Editing a nanobody against a DUF1488 family protein

The target is a DUF1488 family protein from Caballeronia, possibly a single domain of it: MSADQRGVTFVLASKYGSVECTILRATLEACFWLPPNADDAKTLKIFHDGADRIQAIALRKLLAHPAARLELTTADFLRG

The starting nanobody, numbered sequentially along the chain like the target: QVKLEESGGGSVQAGGSLRLSCAASGHISSSYIMGWFRQVPGKEREGVARIRIGGILMWYADSVRDRFTISQDNAKNTVYLQMNSLKLEDTAIYYCTLTPPNRGPGGPDAEVWGQGTQVTVSS

Modelled complex:
Amino acid sequence: MSADQRGVTFVLASKYGSVECTILRATLEACFWLPPNADDAKTLKIFHDGADRIQAIALRKLLAHPAARLELTTADFLRG
Amino acid sequence: QVKLEESGGGSVQAGGSLRLSCAASGHISSSYIMGWFRQVPGKEREGVARIRIGGILMWYADSVRDRFTISQDNAKNTVYLQMNSLKLEDTAIYYCTLTPPNRGPGGPDAEVWGQGTQVTVSS
Repeated sequence: MSADQRGVTFVLASKYGSVECTILRATLEACFWLPPNADDAKTLKIFHDGADRIQAIALRKLLAHPAARLELTTADFLRG
Repeated sequence: QVKLEESGGGSVQAGGSLRLSCAASGHISSSYIMGWFRQVPGKEREGVARIRIGGILMWYADSVRDRFTISQDNAKNTVYLQMNSLKLEDTAIYYCTLTPPNRGPGGPDAEVWGQGTQVTVSS
């Protein structure tokens, strides 16, 4: 299992190289309905089930703010 | 109906490299996830790496994150696992998997599994 207390760490392949990303546990709880006491297996299932949305938001943030490392917070998933 | 054909396993000294391949026969869409699990005899299976087909998101287990790389060649319906800096603890049967689109939390899972390929790392 590679979920940790902070969240789930994953990699995006971009045309400029690979970017290490973390979606915070608080983001998964608020935006993907992760139960507060979910174990690693449940956390990874929620993450993988939401992968399309996570990828889209992460790519949007990366294009706006290029970086070698990226964190996805609840603010990244809000829409106006 | 998709079938998976794995290749690339074998024996290697610690510190060495191997590249696993998994070719999918049949139609695969961008909503599918492919990847690898591994199993040491007598222990539970563990996820190694996953990639969304046609996408840019990859996931790795903590134990392999800096050493293994998953990639895809969509023209060949094939994913690859490049395994570098291999350790004795990487010795296992590696199974390619294909996961169809999300059916909701806790729903039945129609994952497709390959037959497995042995990777043996010796000192």

All structures and binding outcomes here are computed by a model, and none is a laboratory measurement.

The first mutant, L57->K in CDR2, is less likely to bind, by the model. In the parent sequence (the best design so far), L57 rests against target F10, L12, F47 and Q55. The mutant has no reliable docked structure, so its contacts are unknown, but burying a charge among those mostly hydrophobic side chains is probably costly.

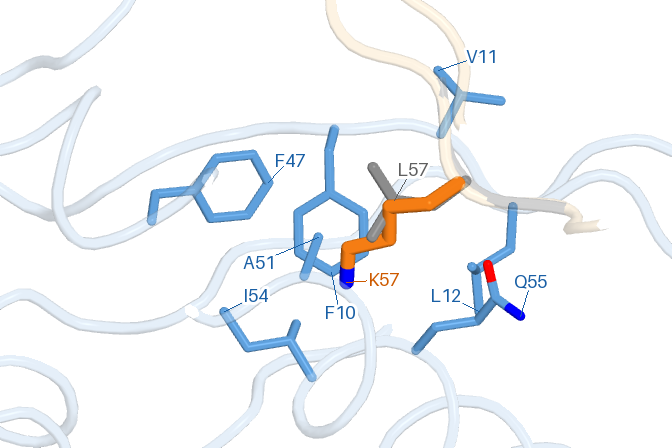
L57->K near target F10, L12, F47 and Q55, with the old side chain gray, the new one orange and target residues blue. In every panel, a dashed line is a polar contact in that particular model; a bond that most other predictions lack is treated as absent in the text.

Combining I33->L/R52->H/L57->K/N102->G is computed to be unfavorable. Binder I33 grazes target H48, R52 forms a salt bridge with target D52, and N102 lies against target D49. The model cannot place this mutant with confidence. Since the lysine at 57 is costly even alone, we learn little about the other edits.

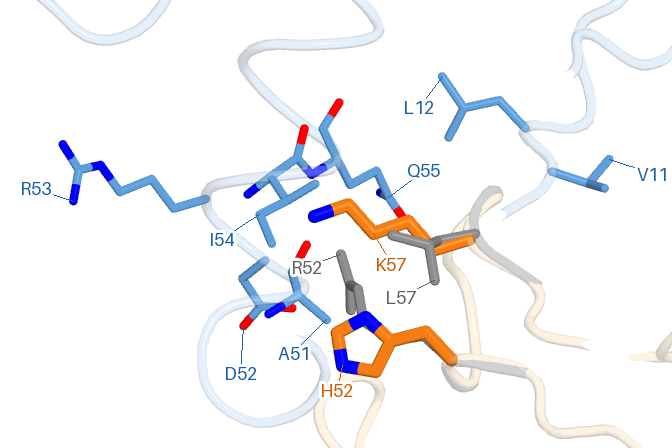
L57->K and R52->H with target L12, A51, D52 and Q55.

With G55->D in CDR2, the nanobody is less likely to bind, by the model. The glycine only brushes target Q55, and the aspartate leaves no trustworthy complex to inspect. Repulsion from target D52 is conceivable, as is a loop that needs glycine's backbone freedom.

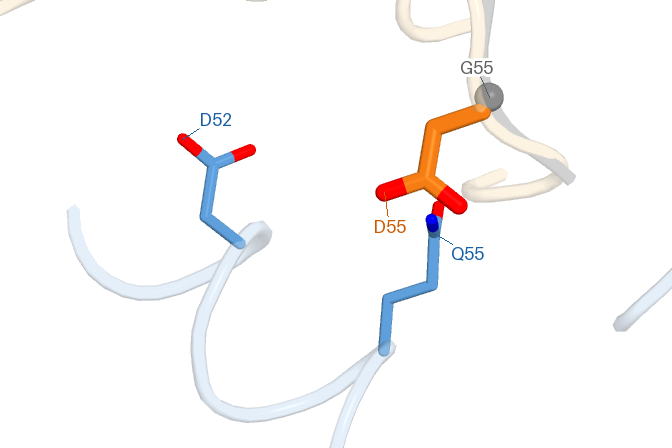
G55->D beside target D52 and Q55.

G55->V is computed to be unfavorable as well, and its placement is equally uncertain. Losing one faint contact explains little. As both a charged and a nonpolar replacement fare worse, the likelier cause is limited room or a backbone shape that suits glycine.

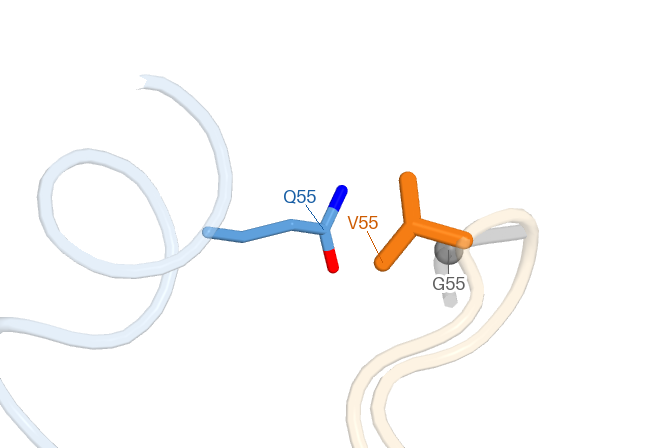
G55->V beside target Q55.

The CDR2 edit I56->Y makes binding less likely, by the model. Binder I56 nestles against target L12, A13, Q55 and L59, with hydrogen bonds from its backbone to the A13 backbone and to Q55. No dependable complex emerges with tyrosine, whose ring may be too bulky to let those bonds form.

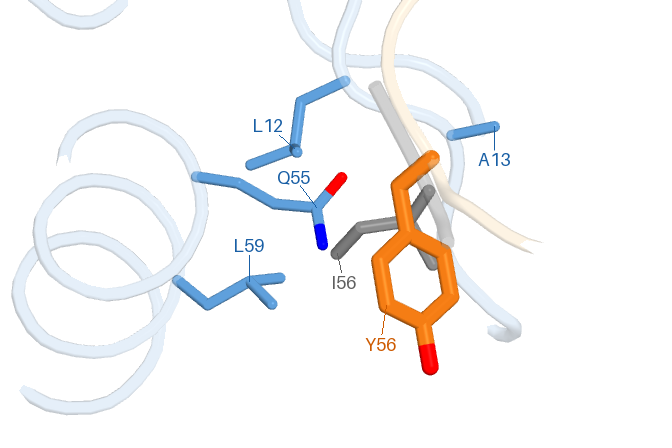
I56->Y among target L12, A13, Q55 and L59.

For R50->K/I56->F/L57->R/G106->Y, the computed effect is unfavorable. In the parent sequence, R50 leans on target H48 and G106 skims target K45, while the mutant's docking is unresolved. It repeats two suspect features, a ring at 56 and a charge at 57, though neither can be singled out.

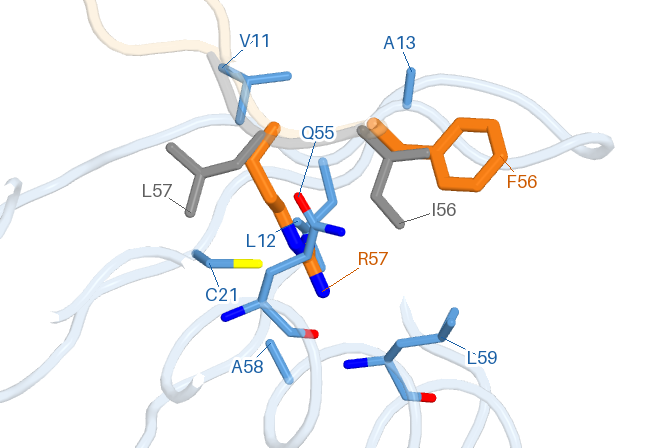
L57->R and I56->F with target L12, A13, Q55 and L59.

P101->R in CDR3 is computed to be favorable. The proline has no persistent contact with the target, whereas the arginine makes a salt bridge to target D52. A long, positive side chain suits this exposed helix carboxylate, and the new pairing plausibly explains the gain. R101 joins the parent sequence.

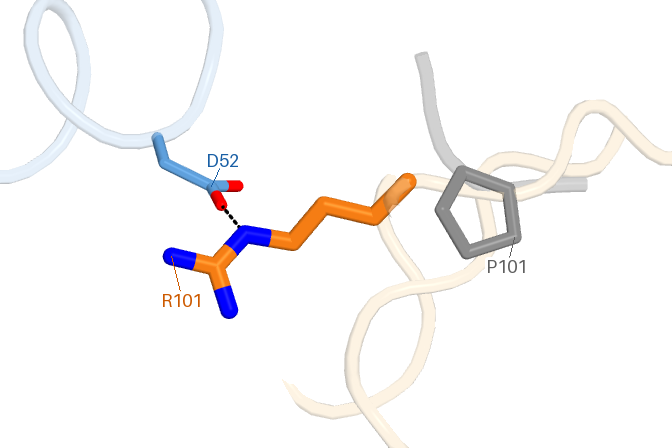
P101->R with target D52.

The mutant I56->V/M58->L/T99->S/G104->Y is much less likely to bind, by the model. Besides trimming binder residue 56, it alters M58, which contacts target V11 and A13 and shares a backbone hydrogen bond with V11. The CDR3 residues T99 and G104 have no lasting target contacts. With no credible complex, this mutant alone cannot tell us which edit hurts.

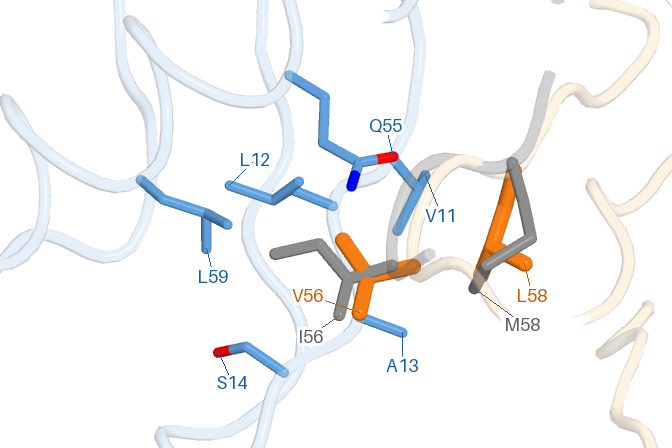
I56->V and M58->L with target V11, L12, A13 and L59.

I28->T/I56->V/T99->S is more likely to bind, by the model, and becomes the parent sequence. Binder V56 gives up the contact with target L12 but keeps A13, Q55, L59 and both hydrogen bonds. Positions 28 and 99 make no steady contact before or after, so the contacts don't explain the gain. Since V56 and S99 are tolerated here, suspicion for the previous loss shifts toward M58->L or G104->Y.

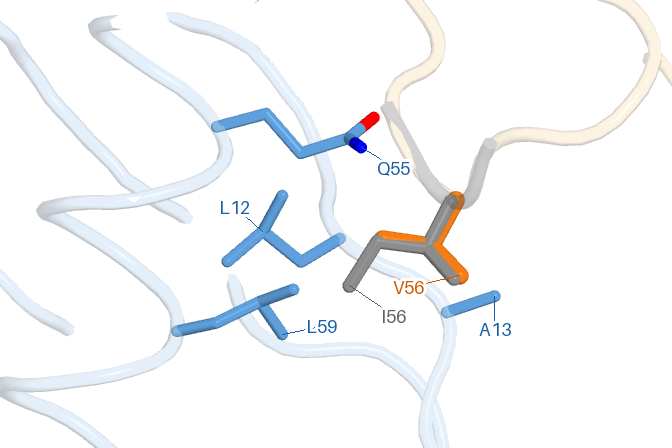
I56->V with target L12, A13, Q55 and L59.

The set R52->K/G55->A/R103->L/P105->E is computed to be strongly unfavorable. Binder R52 touches target A51 and pairs with D52, G55 and R103 lightly touch target Q55 and D49 respectively, and P105 has no regular partner. The model finds no convincing arrangement for the mutant. Replacing the glycine is again a suspect, as is making CDR3 more negative near an acidic patch.

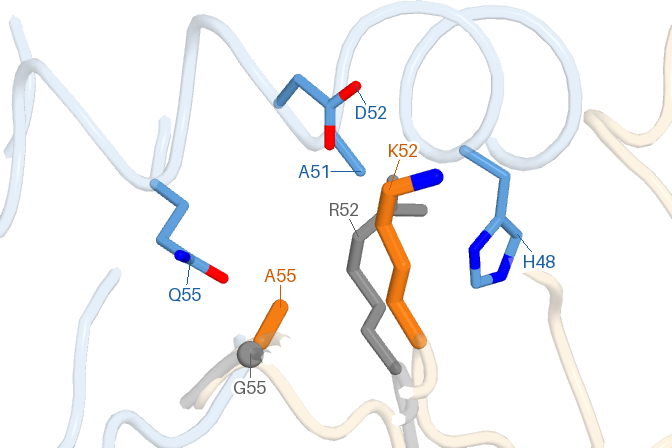
R52->K and G55->A with target H48, A51, D52 and Q55.

After W59->Y in CDR2, the nanobody is far less likely to bind, by the model. The tryptophan lies against L44, F47 and H48 on the target helix, and the tyrosine version cannot be docked reliably. A smaller, more polar ring probably covers this patch less well than the broad indole.

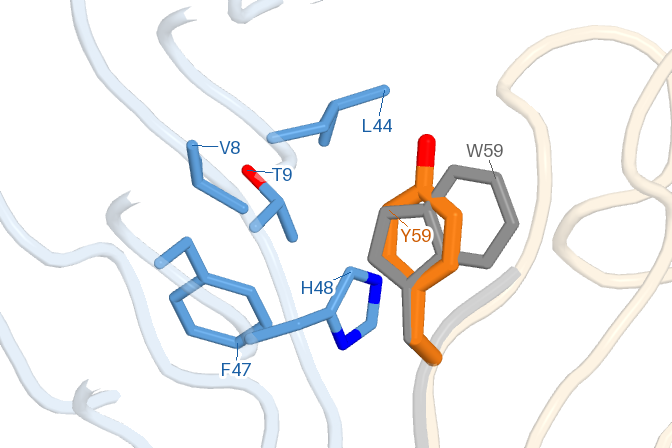
W59->Y with target L44, F47 and H48.

R52->L in CDR2 is computed to be favorable and is carried forward. The salt bridge from this position to target D52 disappears, but the leucine keeps the contact with target A51 and adds Q55. Binder R101 now also presses against D52. With R101 supplying the positive charge, a second arginine may be redundant, leaving position 52 better used for nonpolar packing on the helix.

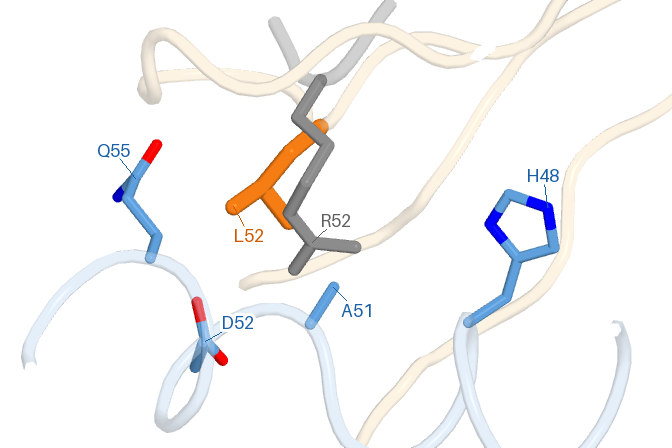
R52->L with target H48, A51, D52 and Q55.

By the model, S29->Y/Y32->D/P100->R/N102->G is more likely to bind, so it becomes the parent sequence. None of these CDR1 and CDR3 positions holds a steady target contact in either design. Their neighbors change instead: binder S31 gains a hydrogen bond to target D52, and R101 shifts its packing from D52 to D49 while keeping the salt bridge. The edits may reshape the loops, but no single one can be credited.

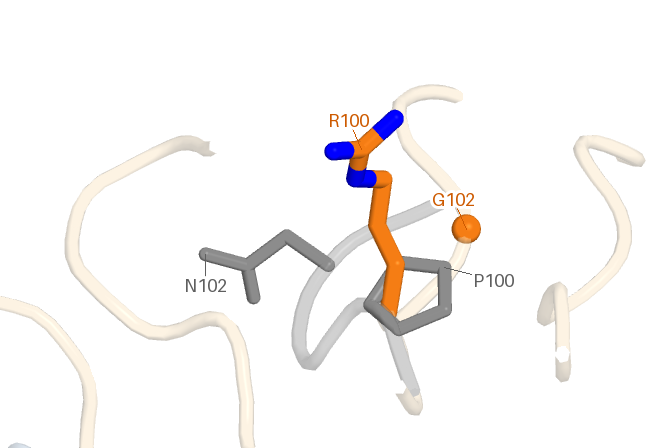
N102->G and P100->R, with no target residue near enough to be drawn.

Reverting with R101->P is computed to be highly unfavorable. By now the arginine forms the salt bridge with target D52, lies against D49 and hydrogen bonds to the D49 backbone. Proline can offer neither the charge nor that hydrogen bond, and the modelled complex becomes unreliable. The size of the loss may reflect that binder position 52 no longer provides a backup salt bridge.

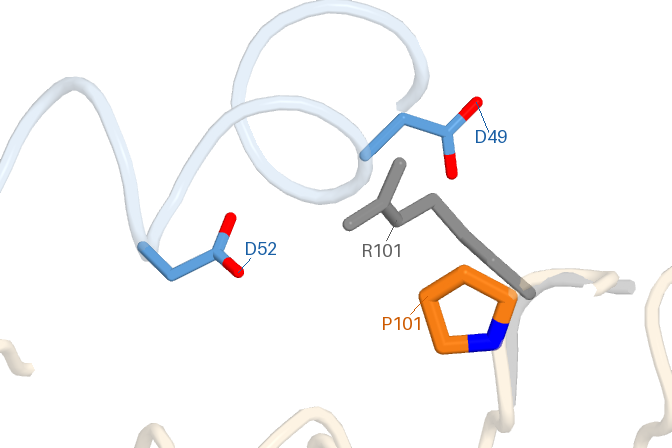
R101->P with target D49 and D52.

L57->D leaves the nanobody much less likely to bind, by the model. The leucine sits among target F10, L12, F47, A51 and Q55, and the aspartate mutant has no well-defined binding mode. Charges of both signs have now fared worse here, which suggests that the site needs a hydrophobic side chain.

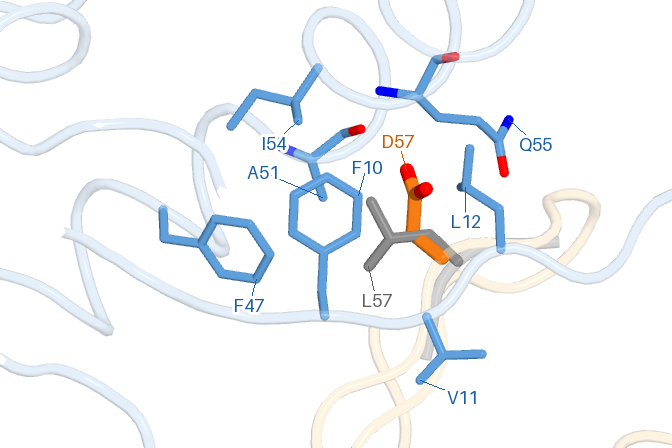
L57->D among target F10, L12, F47, A51 and Q55.

The computed effect of R50->G in CDR2 is unfavorable. The arginine's contact with target H48 is lost, and glycine adds nothing in its place. Binder L52 also loses contact with target D52, while framework D62 picks up target S2. R50 probably both covers the histidine and helps position its neighbors. The parent sequence stays as it is.

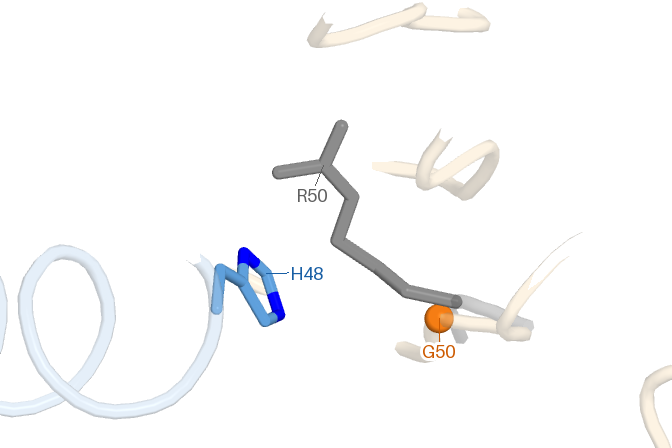
R50->G with target H48.

The best design overall carries I28->T/S29->Y/Y32->D/R52->L/I56->V/T99->S/P100->R/P101->R/N102->G. It has a confidently modelled interface and is computed to be far more likely to bind than the starting nanobody.

Its sequence is: QVKLEESGGGSVQAGGSLRLSCAASGHTYSSDIMGWFRQVPGKEREGVARILIGGVLMWYADSVRDRFTISQDNAKNTVYLQMNSLKLEDTAIYYCTLSRRGRGPGGPDAEVWGQGTQVTVSS

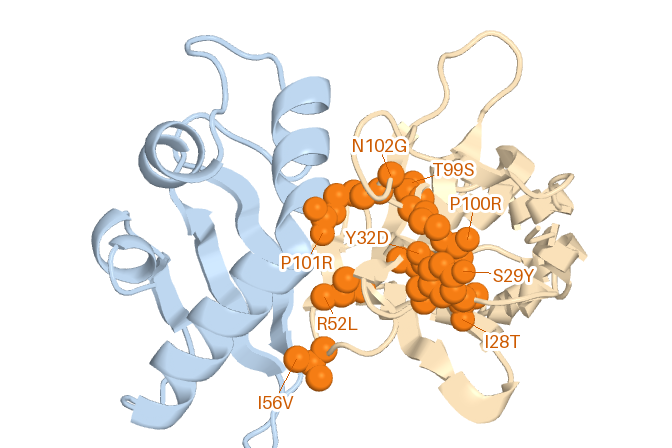
The whole final complex, with the target pale blue, the binder pale orange and side chains that differ from the start as orange spheres.

For this target, the predictions favor a largely hydrophobic CDR2 that spans the strand at F10 to A13 and the neighboring helix. On the binder, that means valine or isoleucine at 56, leucine at 57 and tryptophan at 59, with the backbones of 56 and 58 hydrogen bonded to target A13 and V11. Glycine is preferred at 55, and methionine is the cautious choice at 58.

Along the target helix, the predictions favor binder R101 reaching D49 and D52, and R50 covering H48. With R101 present, leucine is preferred over arginine at binder position 52. Binder S31 to target D52 and binder D109 to target K45 add polar contacts, though neither was tested and D109 sits close to the like-charged target D49. The changes to avoid, by the model, are a charge at binder position 57, an aromatic ring at 56, a side chain at 55, a smaller ring at 59, and loss of the arginine at 50 or 101.